The binder covered a largely helical surface of an ArsR family transcriptional regulator from Zavarzinia, where nonpolar side chains lay among charged ones and adjoining loops. The structures and the changes in binding described here all came from computed models of the interface, and none was measured.

Target sequence: MSGIAQAWTAALRITMLRLLEGLPGRAANESILTDGVRAYAIMASRDQIAAQLAWLDEAGLVTSEEVGGLTLATLTQRGVDVAQGIAQHPGVKRPSPKA

Starting minibinder, 94 residues: SKNLFDDFIDFLTKSDQGIRLLERILELFDDDFRENSKDWQKELEKEIESGDEQAEQHEKELEELLEKTRKAVELFKRKAKKRLKKVRRERRKQ

Here is the predicted structure of the unmutated complex.
Amino acid sequence: MSGIAQAWTAALRITMLRLLEGLPGRAANESILTDGVRAYAIMASRDQIAAQLAWLDEAGLVTSEEVGGLTLATLTQRGVDVAQGIAQHPGVKRPSPKA
Amino acid sequence: SKNLFDDFIDFLTKSDQGIRLLERILELFDDDFRENSKDWQKELEKEIESGDEQAEQHEKELEELLEKTRKAVELFKRKAKKRLKKVRRERRKQ
């Protein structure tokens, strides 16, 4: 795995967590997540979002549920802590404190 | 995709929390894009310095990715700002 691909994937993961953290219920389906990360300047495909949801679920940062044929992802408390920079996780980029 | 970002913007503008998130994305996305681009270019520089056989191909792929990303960010900016004006106008009529 190239260093570029690893850095991009780590950025995608933190972006998904930050997006979820800002949403009502800290949850969104795959379709919303795909558009949302693109609005955060990460041009991920739907398949890449699905793959990273599976990774985040295994890592304990989100939980997944099938609703209406789409995966609904919800942050766990550990996922909240990583999104806020309180905790760190290997393979997730550290969020930048912007202001 | 017929209307990139429209479903996302529609989803966010259904609630006050979603509108605040949309406004926050507009405030931060340029800095986020610049930071991520810097990280990815730093990794490319490491590949070049190490003599990686695929560095030239990865450079081309990164350039294409960054240009596609820049265009998507500009489209999102235009659509999000337009929708926020409409939402604010509609609230005045109520």

The binder's second helix made most of the contacts, supported by the first and third. Each candidate carried one replacement in the binder, made on the best design so far and kept only if predicted binding improved.

## Candidate 1: N36L

N36, on the binder's second helix, hydrogen-bonded to target K93. In the N36L variant, predicted binding was weaker than in the starting design. Leucine rested against target I42 and binder F29 gained contacts, while binder W40 and V73 lost theirs with target A7 and A41, respectively. The new packing probably did not repay these losses and the missing hydrogen bond.

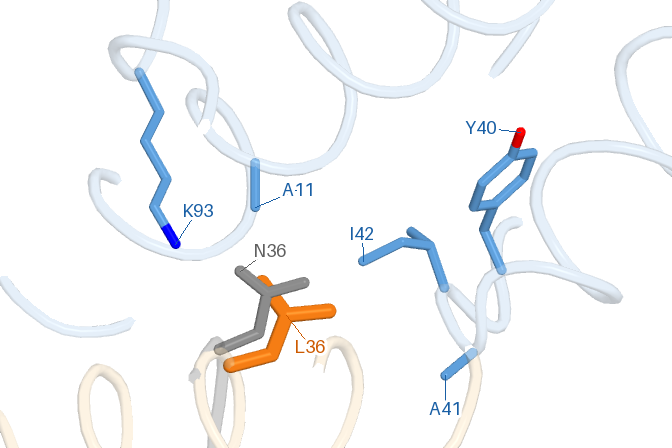
N36L, with the old side chain in gray, the new one in orange, and target A11, Y40, A41, I42 and K93 in blue. Dashes in these pictures mark polar contacts in a single prediction; the text follows the consensus of the predictions, so the two can differ.

## Candidate 2: K68E

Binder K68, on the third helix, lay against target M43. Checked in silico, K68E made no clear difference. Glutamate kept the contact, which presumably relied on the side chain's carbon stem more than its charge.

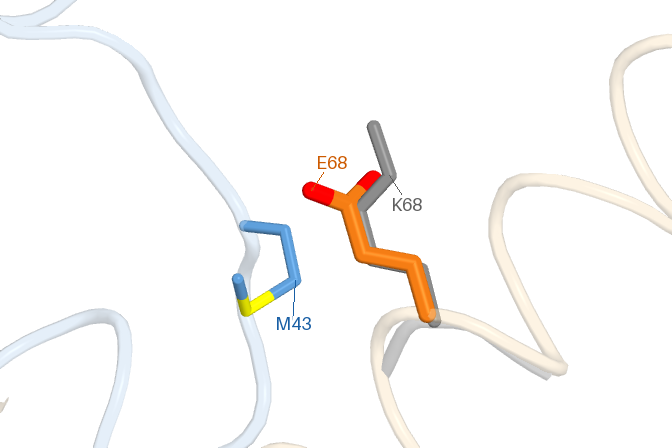
K68E beside target M43.

## Candidate 3: D32Q

Binder D32, on the second helix, formed a salt bridge with target R18. With D32Q, predicted binding was essentially unaffected. Glutamine only grazed target Y40 and K93, suggesting that the bridge had contributed little.

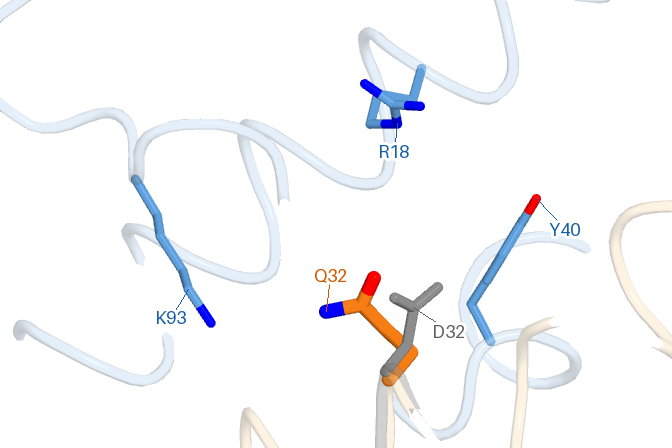
D32Q with target R18, Y40 and K93.

## Candidate 4: W40F

Further along that helix, binder W40 nestled against target A7, W8 and I42. Under W40F, the modelled interface became neither stronger nor weaker. Phenylalanine lost target I42 but kept A7 and W8, and binder E35 gained packing against target K93. A smaller aromatic ring apparently sufficed.

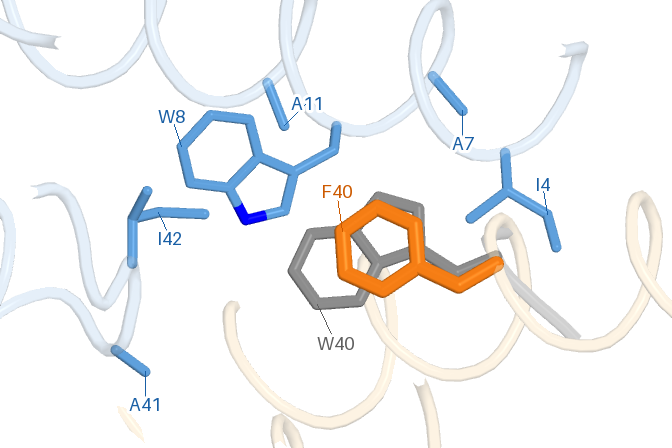
W40F with target A7, W8, I42 and their neighbours.

## Candidate 5: E43H

Binder E43, on the second helix, touched target G3 and I4. E43H was a predicted loss for binding. Histidine kept those contacts and added target A7, but the salt bridge between binder D39 and target K93 disappeared. Removing negative charge may have mattered, although the contacts did not establish the cause.

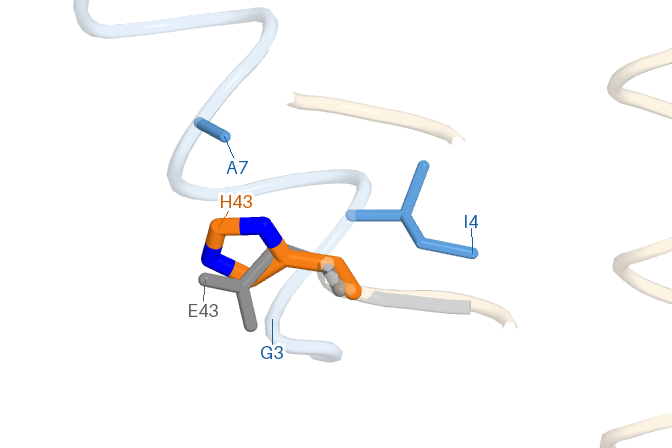
E43H with target G3, I4 and A7.

## Candidate 6: L28E

Binder L28, on the second helix, only brushed target R18 and K98. In the L28E variant, predicted recognition of the target was better, and the replacement was carried forward. Glutamate formed a salt bridge with target R18 and a hydrogen bond with target Y40. Binder R24 also engaged the target, pairing with E21 and hydrogen-bonding to Y40 and the R18 backbone. A carboxylate probably suited this spot because it could satisfy charged and polar groups that leucine could not.

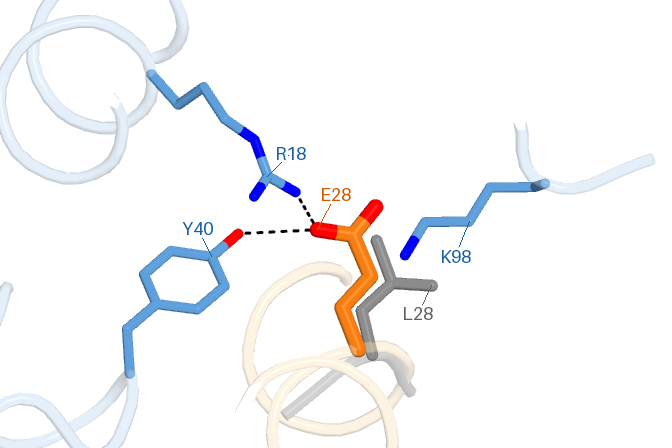
L28E with target R18, Y40 and K98.

## Candidate 7: W40F

In the design carrying L28E, binder W40 still contacted target A7, W8 and I42. In the W40F variant, the computed association was about as strong as in the best design so far. Phenylalanine again held target A7 and W8, suggesting that reaching I42 was dispensable.

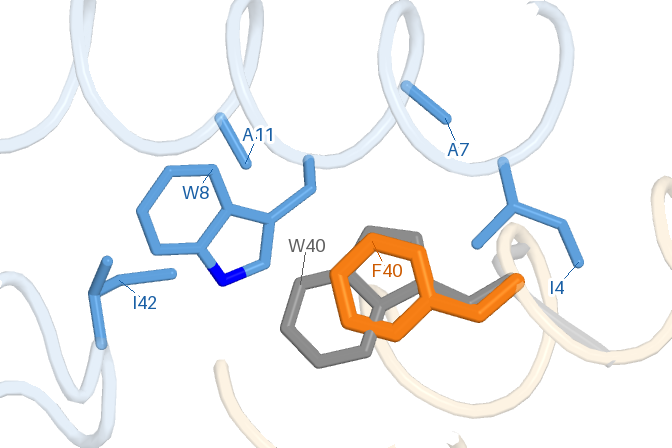
W40F with target I4, A7, W8, A11 and I42.

## Candidate 8: E67R

Binder E67, on the third helix, had no lasting contact with the target. Checked in silico, E67R looked neutral. Arginine found no steady partner either, which likely explained the tolerance of reversed charge. Neighbouring binder K68 lost contact with target M43 at no evident cost.

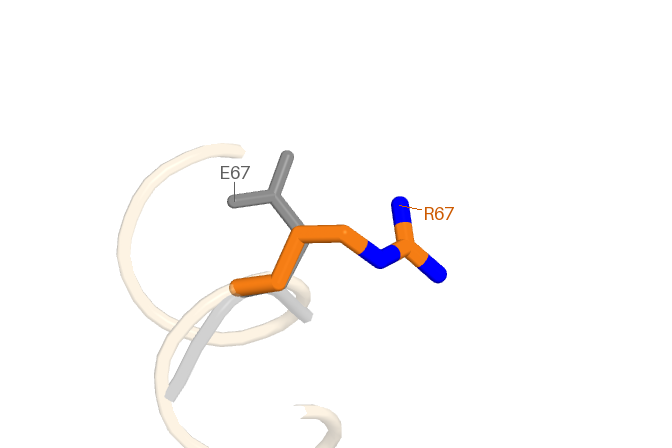
E67R, with no target residue near enough to be drawn.

## Candidate 9: W40P

W40P put proline in place of the binder tryptophan that covered target A7, W8 and I42. Predicted binding suffered severely. No reliable bound arrangement emerged, so new contacts could not be described. Proline lacks both an aromatic face and a backbone amide hydrogen, and it probably removed packing while disrupting the second helix.

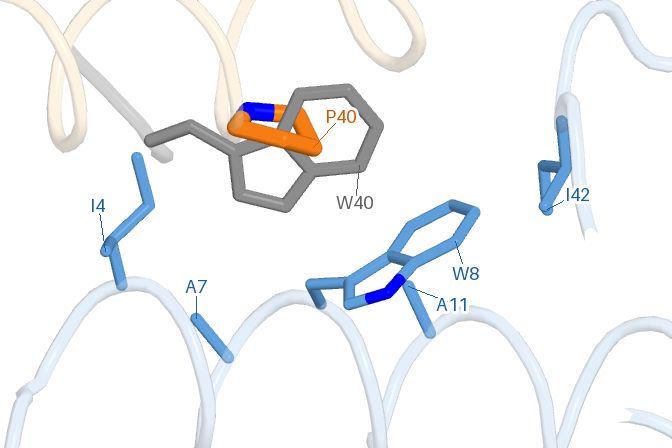
W40P with target I4, A7, W8, A11 and I42.

## Candidate 10: F29H

Binder F29, on the second helix, made only glancing contact with target A39 and Y40. Under F29H, the modelled interface became stronger, and the replacement was kept alongside L28E. Histidine hydrogen-bonded to the backbone of target A39 and settled against Y40. Elsewhere, binder F5 gained contact with target D35, while binder F8 lost target A39. The likely advantage was a ring that could both pack and offer a polar nitrogen to the backbone.

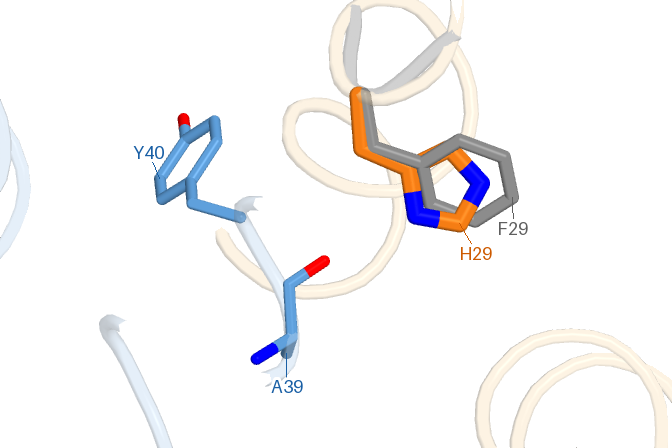
F29H with target A39 and Y40.

## Candidate 11: L44I

Binder L44, on the second helix, leaned on target I4. L44I was binding-neutral in the model. Isoleucine made the same contact, so this nonpolar patch seemed indifferent to where the side chain branched.

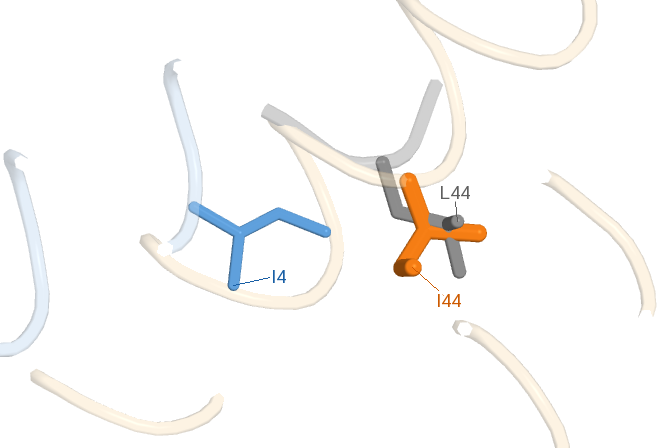
L44I beside target I4.

## Candidate 12: W40F

With L28E and F29H in place, binder W40 remained against target A7, W8 and I42. In the W40F variant, predicted recognition was intact. Phenylalanine retained target A7 and W8, which again appeared sufficient, even though binder F11 lost contact with target L23.

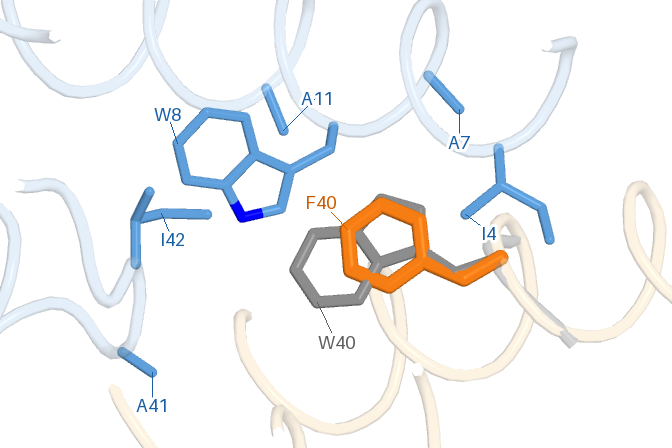
W40F with target A7, W8, I42 and nearby residues.

## Candidate 13: D39I

Binder D39, on the second helix, formed a salt bridge with target K93. In the D39I variant, computed binding was about as strong as in the best design so far. Isoleucine merely skimmed target A7 and K93. The bridge seemed expendable, perhaps because binder E35 and N36 also served that lysine, and its loss alone was thus unlikely to explain the E43H result.

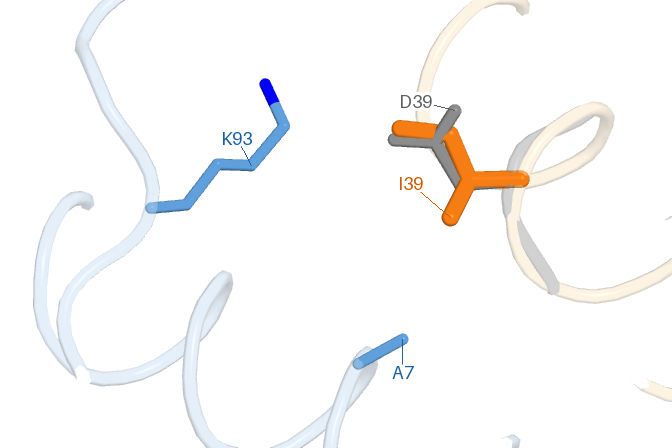
D39I with target A7 and K93.

## Candidate 14: E28W

Binder E28 paired with target R18 and hydrogen-bonded to target Y40. Checked in silico, E28W looked like a downgrade. Tryptophan gave up both interactions and lay against target K98, while binder H29 lost its hydrogen bond to target A39. As with leucine, a hydrophobic side chain apparently could not match the carboxylate here.

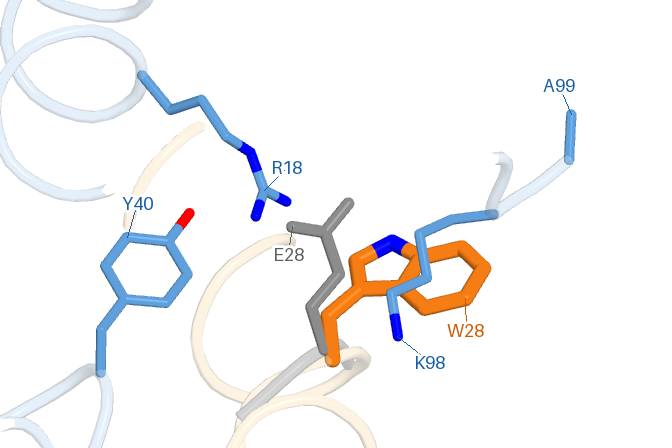
E28W with target R18, Y40, K98 and A99.

## Candidate 15: R24F

Binder R24, on the second helix, formed a salt bridge with target E21 but sat near the positive charge of target R18. With R24F, predicted binding suffered. Phenylalanine scarcely reached target R18 and Y40, binder E28 lost its bridge to R18, and binder Q17 lost packing against target G22 and L23. Losing the ion pairs probably outweighed any relief from repulsion.

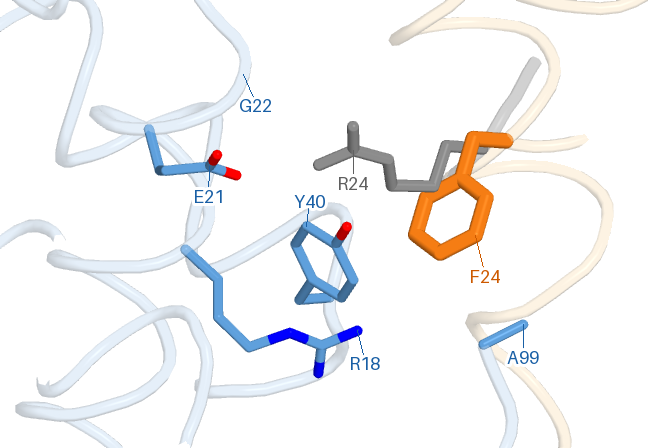
R24F with target R18, E21, G22 and Y40.

## Candidate 16: E35D

Binder E35, on the second helix, made a salt bridge with target K93 and a hydrogen bond with target S96. Under E35D, the predicted interface became neither stronger nor weaker. Aspartate preserved both interactions, so the shorter acid evidently had enough reach.

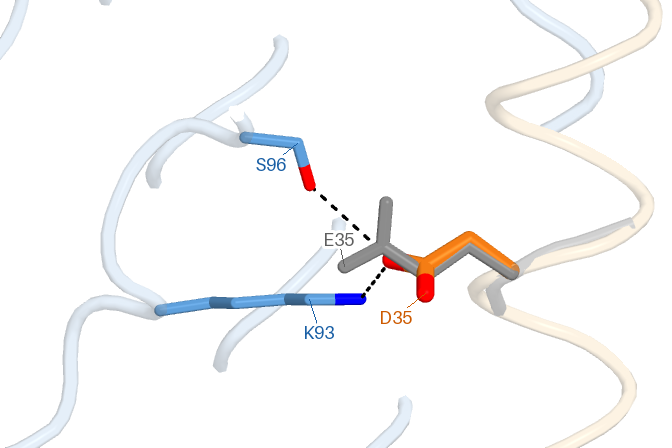
E35D with target K93 and S96.

## Candidate 17: R24W

R24W placed a large ring where the binder's arginine had paired with target E21, close to target R18. The replacement was a predicted loss for binding. Tryptophan pressed against target R18 and Y40, but the E21 bridge vanished, as did the hydrogen bonds from binder E28 and H29 to the target. Both aromatic replacements thus seemed to unsettle the surrounding polar network.

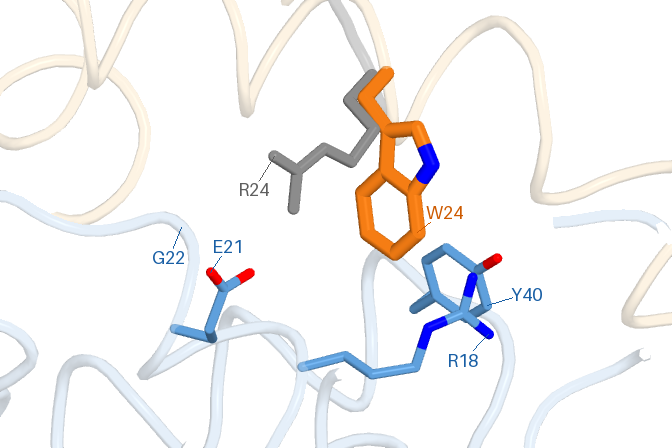
R24W with target R18, E21, G22 and Y40.

## The final design and the target's preferences

The best design overall was candidate 10, carrying L28E and F29H. Its interface was modelled with confidence, and its predicted binding was far better than that of the starting design.

Final sequence: SKNLFDDFIDFLTKSDQGIRLLERILEEHDDDFRENSKDWQKELEKEIESGDEQAEQHEKELEELLEKTRKAVELFKRKAKKRLKKVRRERRKQ

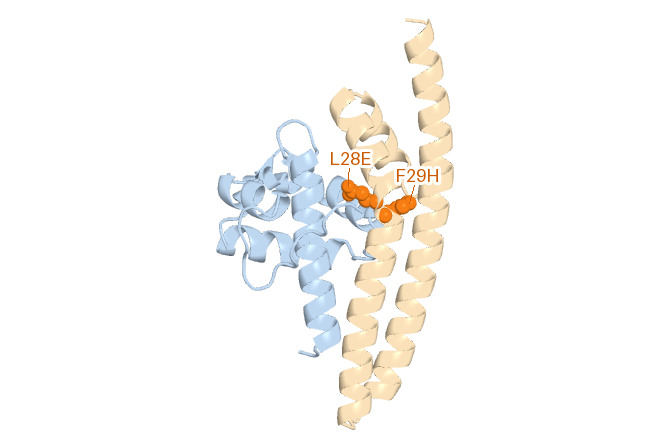
The final complex, with the target in pale blue, the binder in pale orange, and the side chains changed by L28E and F29H as orange spheres.

The predictions favored a polar cluster on the binder's second helix: arginine at 24 for target E21, glutamate at 28 for target R18 and Y40, and histidine at 29 for the backbone of target A39. They also favored an aromatic ring at binder position 40 against target A7 and W8, with tryptophan and phenylalanine about equal. Asparagine at binder position 36, facing target K93, was preferred to leucine, and glutamate at 43 to histidine. Binder F5, F8 and F11 supplied further nonpolar contact but were never varied.

The modelled binder tolerated either acid at 35, leucine or isoleucine at 44, loss of the salt bridge at 32 or 39, and charge reversal at 67 or 68. The choices to avoid were aromatic residues at 24, hydrophobic residues at 28 and, above all, proline at 40.